# Substitutions in a minibinder against UPF0122 protein CLOSPI_00943

The starting design was a 92-residue minibinder modelled against UPF0122 protein CLOSPI_00943, from the Terrabacteria group.

Target sequence: MESSLEKKQRVNLLMDCYGDLLTEKQQMYLDYYYHDDYSLSEIAEILDVSRNAVFDNLKKAVHLLENYEEKLQLMKKHQERLDLIKRIEDDMSLEHKEIVEYLEMLRKI

Starting design: SKKLTEKQLRALEKAFDFGEFPLTIEFIIESEDEDDGDAGFSSEEIEDTLRKYVNKAKNAGISPDIIRLFFRQVLGEDRPKLLALVDKFADQ

The predicted pose of the binder on its target:
Amino acid sequence: MESSLEKKQRVNLLMDCYGDLLTEKQQMYLDYYYHDDYSLSEIAEILDVSRNAVFDNLKKAVHLLENYEEKLQLMKKHQERLDLIKRIEDDMSLEHKEIVEYLEMLRKI
Amino acid sequence: SKKLTEKQLRALEKAFDFGEFPLTIEFIIESEDEDDGDAGFSSEEIEDTLRKYVNKAKNAGISPDIIRLFFRQVLGEDRPKLLALVDKFADQ
């Protein structure tokens, strides 16, 4: 069974890209659940609110992050750049022509 | 027992909004555990939510056996009512 931390990795990456566009309250909810791995019930106790309120605030905050990524794709493009850089770093047999082609692909991301 | 491959997991990630999915699953589980229905999903809401996820996986081409294996992992083996719903919808 995969850990809950691995399942939450996407939202943490989205927060790296878009977290500053969210309200402080939204960032706090996301930090508790996705970064610090508190349960919904624990967050509800900490903040003295209902579990429904915690769920609704988290759902709205995640929806905003996903909507930003749908429109801007900053996370996807960052991963594409890292993947190409890793290919260049890992392939000791790359010829000059191949390196130029990869650099051209990076320019277009 | 059989384990999900990385290809199968990526297909499920694409079929589900994995940012929101673990949150929704935890809420379903807490709603079943808490005997205070006003604070969570009703039985009908739980059923509708699981149906939607199973249908999304089926529409993405994921086999019923893989769907059952996945939901056993995320819901836990000690959830017979929830797993029965998944089995029902996977077979429809």

The binder's second helix lay across the target's Tyr33, Leu40, Phe55, Leu58 and Lys59, and the acidic loop after it ran past the target's Arg51 and Asn52. All structures and binding effects here are computed predictions, not experimental findings. Each round altered the parent sequence, the best design up to that point.

## Round 1: lysine in place of Glu6

Glu6, in the binder's first helix, had no lasting contact with the target. Computed binding with lysine there was essentially unaltered, and the parent sequence stayed. Lysine found no partner either, which probably explains why reversing the charge mattered so little.

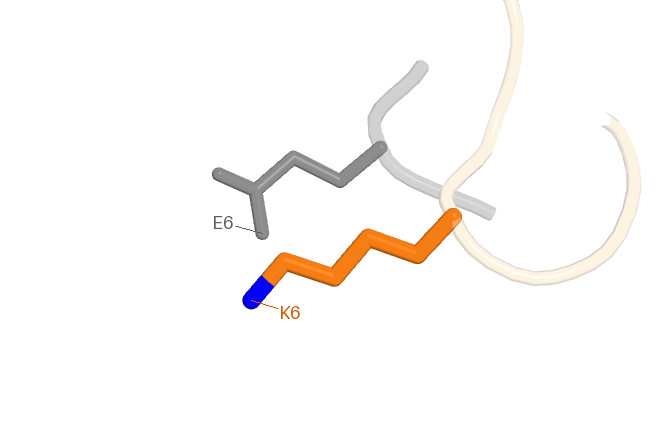
Lysine in place of Glu6, with the old side chain gray and the new one orange; target residues, blue in close-ups, are too distant to be drawn here. Dashes in these pictures mark polar contacts in a single prediction; the description keeps to bonds found in a majority of the models.

## Round 2: isoleucine in place of Phe27, leucine in place of Glu34

The binder's Phe27, in helix 2, rested against the target's Leu40, Arg51, Asn52 and Phe55, while Glu34, in the loop, leaned on Arg51. In the model, the pair left the binder worse at binding and was dropped. The variant could not be placed reliably. Losing either the broad ring or an acid near the target's Arg51 could have been responsible.

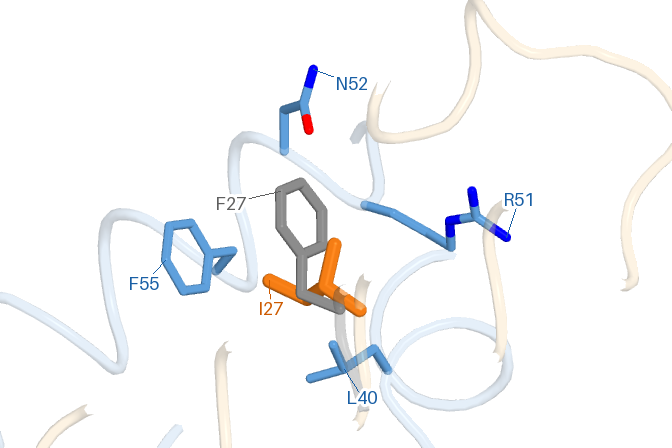
Isoleucine in place of Phe27, with target Leu40, Arg51, Asn52 and Phe55.

## Round 3: glutamate in place of Leu23

Leu23, in binder helix 2, nestled among the target's Tyr33, Leu40, Phe55, Leu58 and Lys59. With glutamate, binding was expected to fall sharply, so leucine stayed. No dependable binding arrangement emerged, probably because a carboxylate is costly to bury in such hydrophobic surroundings.

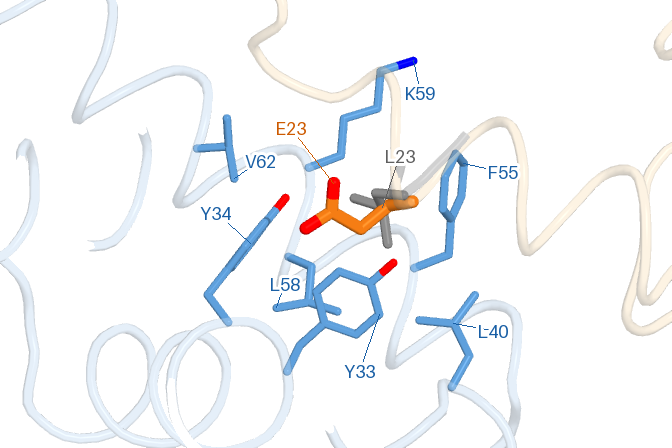
Glutamate in place of Leu23, laid onto the earlier design's pose, with target residues including Tyr33, Leu40, Phe55 and Leu58.

## Round 4: glutamine in place of Glu26, glycine in place of Ala39

The binder's Glu26, in helix 2, hydrogen-bonded to the target's Tyr33 and touched Leu40; Ala39, in the loop, only brushed Arg51 and Asn52. The pair was predicted to preserve affinity and was not kept. Glutamine merely grazed the target's Tyr33, but the backbones of binder Gly39 and Gly40 bonded to Arg51 and Asn52, respectively. Gains and losses may have cancelled.

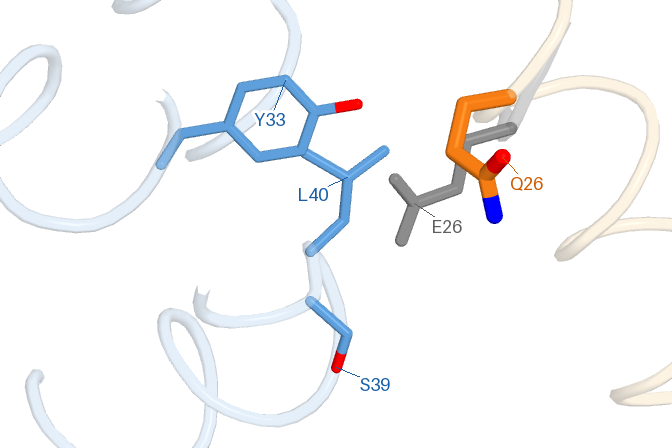
Glutamine in place of Glu26, with target Tyr33, Ser39 and Leu40.

## Round 5: arginine in place of Glu26

This substitution replaced the same binder glutamate, the partner of the target's Tyr33, on its own. It was binding-neutral in the model, and the parent sequence stood. Arginine hardly reached the target's Tyr33 and Leu40, while binder Ala39 gained a backbone bond to Asn52. The hydrogen bond from position 26 therefore seemed dispensable in this parent.

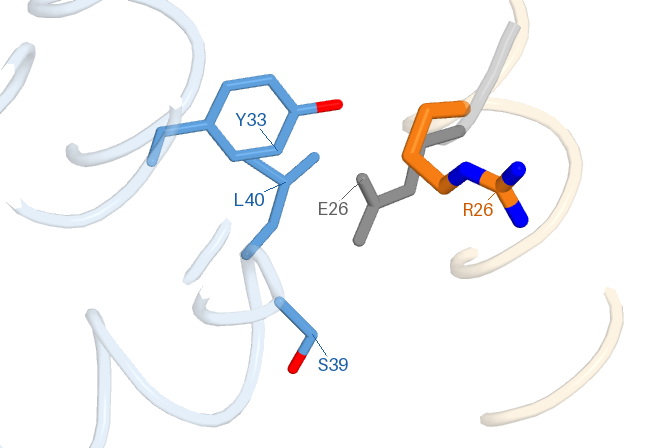
Arginine in place of Glu26, with target Tyr33, Ser39 and Leu40.

## Round 6: glycine in place of Phe27

Here the binder lost the whole side chain that covered the target's Leu40, Arg51, Asn52 and Phe55. Computed binding was much weaker, and phenylalanine stayed. The model could not settle on a complex. Glycine probably left a hole in the interface and may also have loosened the helix.

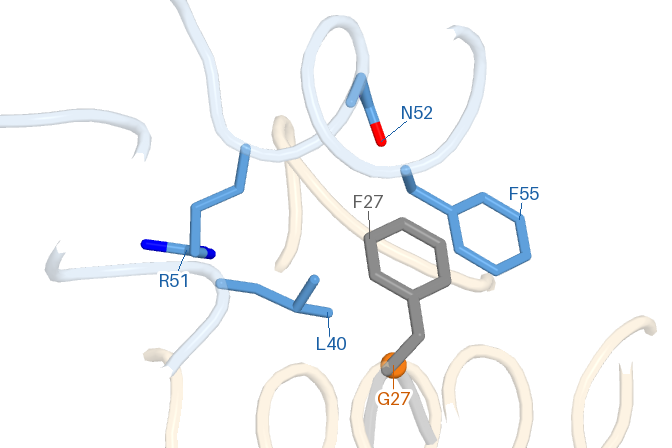
Glycine in place of Phe27, laid onto the earlier design's pose, with target Leu40, Arg51, Asn52 and Phe55.

## Round 7: arginine in place of Asp17

The binder's Asp17, in the loop before helix 2, sat near the target's similarly charged Glu66. Arginine appeared to leave the modelled binder better at binding, and the variant became the parent sequence. It formed a salt bridge with the target's Glu70 and hydrogen bonds to His63 and Asn67, and binder Glu20 also bonded to His63. The likely benefit was exchanging repulsion for attraction at an acidic patch.

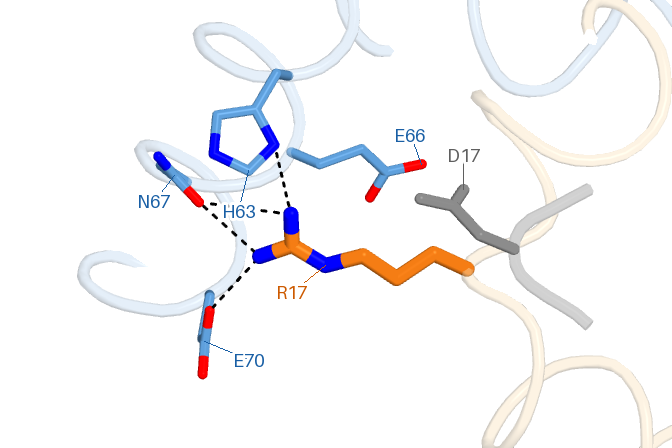
Arginine in place of Asp17, with target His63, Glu66, Asn67 and Glu70.

## Round 8: asparagine in place of Arg17, glycine in place of Pro22, leucine in place of Gln73

The binder's Arg17 engaged the target's His63, Asn67 and Glu70, Pro22 in helix 2 touched Lys7, and Gln73 in helix 4 had no regular contact. Binding was expected to decrease, and the set was discarded. Asparagine only rested on the target's Glu66, glycine skimmed Tyr33, and leucine stayed clear. The lost salt bridge was a plausible cause, though not an isolated one.

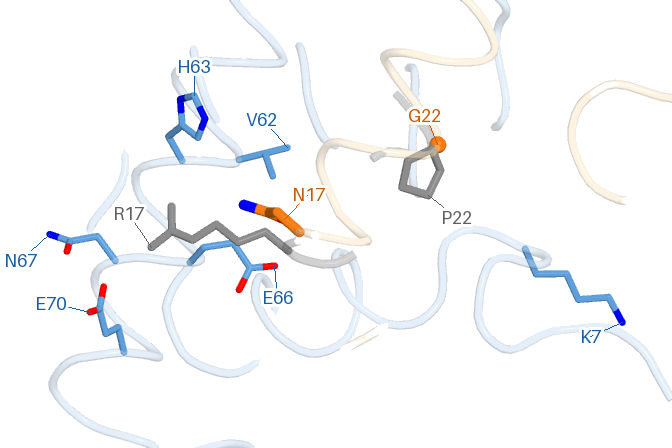
Asparagine in place of Arg17 and glycine in place of Pro22, with target residues including Lys7, Glu66 and Glu70.

## Round 9: aspartate in place of Arg17, lysine in place of Gly19, serine in place of Ala39

Besides Arg17, the partner of the target's Glu70, this round changed binder Gly19 and Ala39, whose backbones bonded to Glu66 and Arg51, respectively. The combination was predicted to reduce affinity and was not adopted. Aspartate had no stable partner. Lysine took over the salt bridge to the target's Glu70 and serine added a bond to Arg51's backbone, but these apparently did not make up for the arginine.

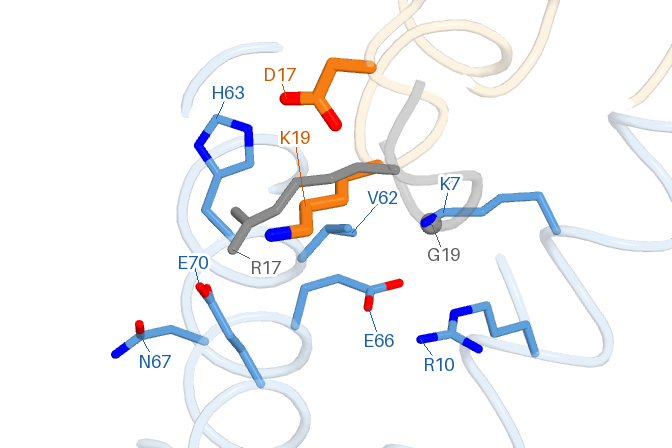
Lysine in place of Gly19 and aspartate in place of Arg17, with target residues including Lys7, His63, Glu66 and Glu70.

## Round 10: aspartate in place of Glu26, glutamate in place of Ala39

The binder's Glu26 contacted the target's Tyr33 and Leu40, and Ala39 met Arg51 through its backbone. The pair was a predicted gain for binding and entered the parent sequence. Aspartate kept the bond to the target's Tyr33, while glutamate lay against Ser50, bonded to Arg51's backbone and formed a salt bridge with its side chain. That charge pairing may have helped, but neither substitution was tried alone.

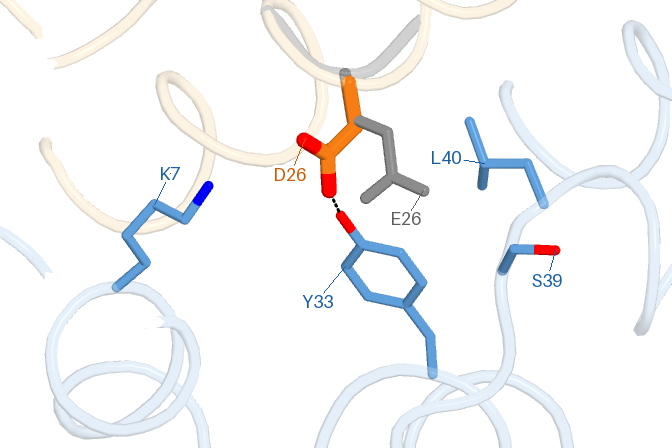
Aspartate in place of Glu26, with target Lys7, Tyr33, Ser39 and Leu40.

## Round 11: aspartate in place of Glu39

This shortened the binder's new loop acid, which contacted the target's Ser50 and Arg51. Computed binding was tighter, and aspartate was carried forward. It hydrogen-bonded to the backbones of both Arg51 and Asn52 on the target, although the salt bridge was absent in this model. The shorter side chain probably placed its carboxylate better for the backbone amides at the start of that target helix.

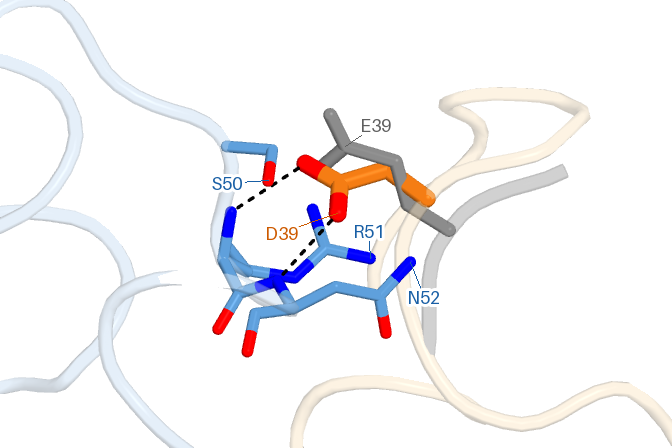
Aspartate in place of Glu39, with target Ser50, Arg51 and Asn52.

## Round 12: leucine in place of Glu20

Glu20, early in binder helix 2, lay against the target's Val62 in this parent. Leucine appeared to leave the modelled binder far worse at binding and was rejected. No trustworthy placement was found. The valine contact did not explain this, but in earlier models the glutamate had paired with the target's Lys59 or His63, suggesting that the site needed a polar group.

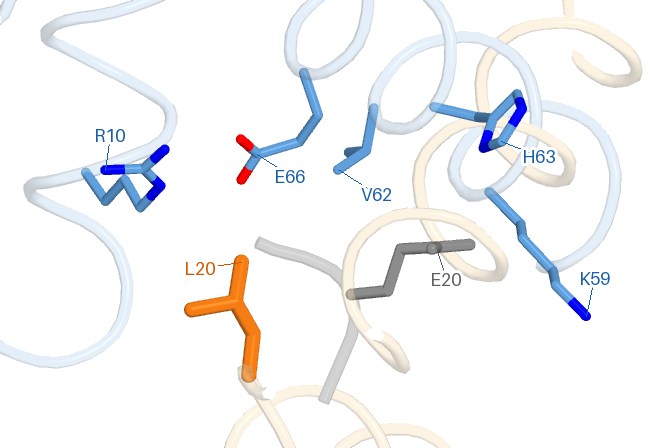
Leucine in place of Glu20, laid onto the earlier design's pose, with target residues including Lys59, Val62 and His63.

## Round 13: tyrosine in place of both Glu13 and Phe41

The binder's Glu13, in helix 1, had no persistent contact, and Phe41, in the loop, touched the target's Phe55. Binding was expected to stay level, so the parent sequence remained. Binder Tyr13 reached the target's Leu5, with no evident benefit, and Tyr41 kept the Phe55 contact, presumably because the ring was conserved.

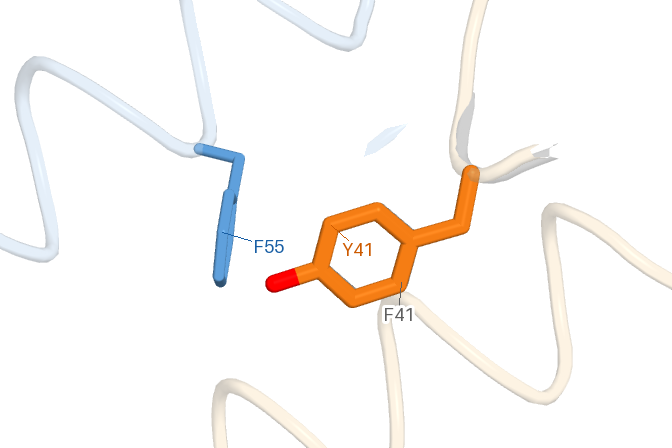
Tyrosine in place of Phe41, with target Phe55.

## Round 14: lysine in place of Phe18, glutamate in place of Asp26

In binder helix 2, Phe18 touched the target's Met1, while Asp26 formed a salt bridge with Lys7 and bonded to Tyr33. The pair was predicted to preserve affinity and was not retained. Lysine lay against the target's similarly charged Arg10, at little apparent cost. Glutamate lost the salt bridge but kept the Tyr33 bond, suggesting that either acid could serve.

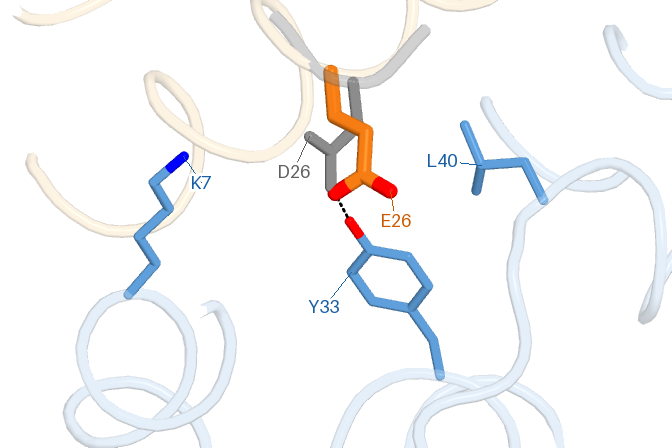
Glutamate in place of Asp26, with target Lys7, Tyr33 and Leu40.

## Round 15: tyrosine in place of Phe18

This added a hydroxyl to the binder ring beside the target's Met1. The change was computed to be binding-neutral, and phenylalanine stayed. Tyrosine rested on the target's Arg10 instead. Together with the lysine variant, this suggested a tolerant position at the rim of the interface.

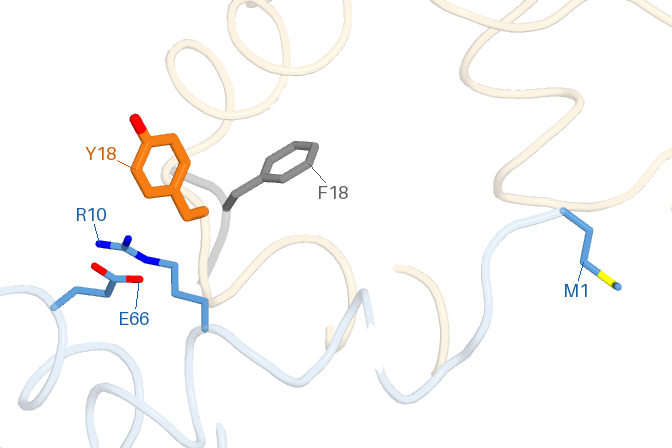
Tyrosine in place of Phe18, with target Met1, Arg10 and Glu66.

## Round 16: lysine in place of Glu6, glutamate in place of Pro22, aspartate in place of Glu34

The binder's Glu6 was still unpartnered, Pro22 touched the target's Met1 and Lys7, and Glu34 leaned on Arg51. Computed binding was tighter, and all three joined the parent sequence. Glu22 lay along the target's Lys7 and bonded to Lys8's backbone, and Asp34 made a backbone bond to Arg51, although binder Asp36 lost its salt bridge there. Lys6 made no contact and had been neutral alone, so the other two were the likelier contributors, perhaps because an acid suited the target's lysines.

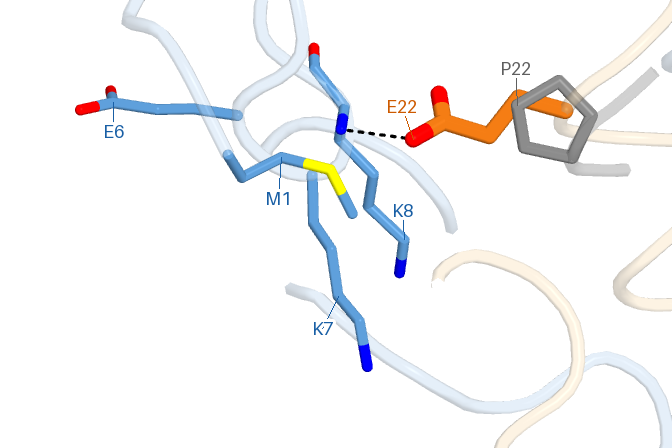
Glutamate in place of Pro22, with target Met1, Glu6, Lys7 and Lys8.

## Round 17: valine in place of Phe27

The binder's Phe27 still spanned the target's Leu40, Arg51, Asn52 and Phe55. Valine appeared to leave the modelled binder worse at binding and was dropped. It reached only Phe55, and binder Glu30 and Asp34 lost their backbone bonds to Arg51. As with the isoleucine and glycine variants, a smaller residue seemed unable to fill the ring's space.

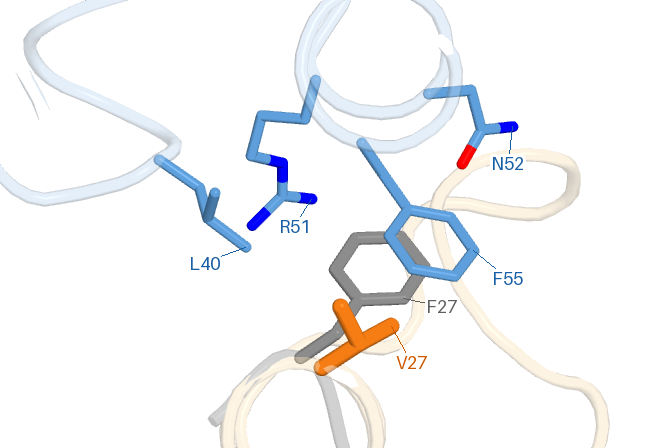
Valine in place of Phe27, with target Leu40, Arg51, Asn52 and Phe55.

## Round 18: isoleucine in place of Asp26

The binder's Asp26 sat against the target's Tyr33 and hydrogen-bonded to it. With isoleucine, binding was expected to decrease, so aspartate stayed. Isoleucine scarcely met Tyr33, binder Leu23 lost contact with it, and binder Glu30 lost its bonds to the backbones of the target's Leu40 and Ser41. Since the glutamine and arginine variants had given up the Tyr33 bond harmlessly, the branched, nonpolar side chain may have hurt by unsettling its neighbours.

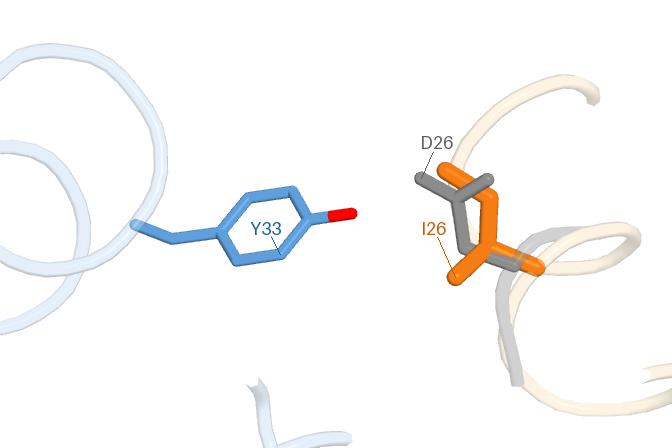
Isoleucine in place of Asp26, with target Tyr33.

## Round 19: serine in place of Gly40

The backbone of Gly40, in the binder's loop, bonded to the target's Asn52. Serine was predicted to reduce affinity and was not kept. It hydrogen-bonded to the target's Arg51, but binder Asp39 lost the salt bridge it had there in this parent, and Phe27 lost contact with Asn52. Glycine may have allowed a loop shape that serine disturbed.

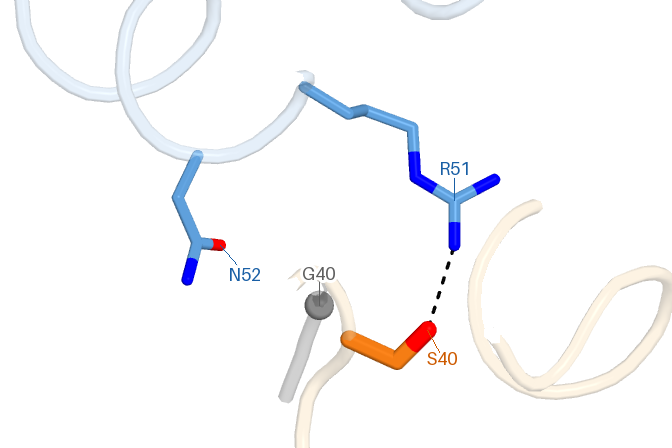
Serine in place of Gly40, with target Arg51 and Asn52.

## The final design

The best design came from round 16 and carried Lys6, Arg17, Glu22, Asp26, Asp34 and Asp39. It was predicted to bind far better than the start, with a confidently modelled interface.

Final design: SKKLTKKQLRALEKAFRFGEFELTIDFIIESEDDDDGDDGFSSEEIEDTLRKYVNKAKNAGISPDIIRLFFRQVLGEDRPKLLALVDKFADQ

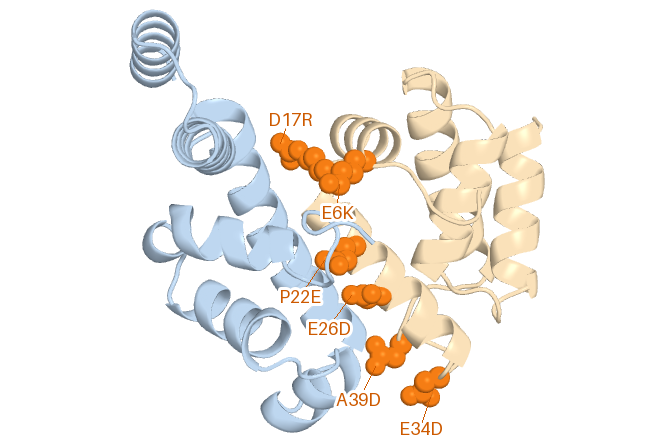
The whole final complex, with the target pale blue, the binder pale orange and side chains that differ from the start as orange spheres.

## What the target wants

The predictions favored a hydrophobic centre on binder helix 2: leucine at 23 among the target's Tyr33, Phe55 and Leu58, and a large aromatic ring at 27 between Leu40 and Phe55. Around it, they favored arginine at 17 for the target's Glu70, glutamate at 20 near His63, and a polar residue at 26 beside Tyr33. In the loop, they preferred aspartate at 39 and glycine at 40 against the target's Arg51 and Asn52. Binder Glu22 and Asp34 were supported only as part of a group, and Glu30, which bonded to the target's Ser41, was never varied.

The changes to avoid, by these predictions, were a charge at 23, a smaller residue at 27, an acid at 17, leucine at 20, isoleucine at 26 and serine at 40. Binder positions 6, 13, 18 and 41 tolerated the substitutions tried.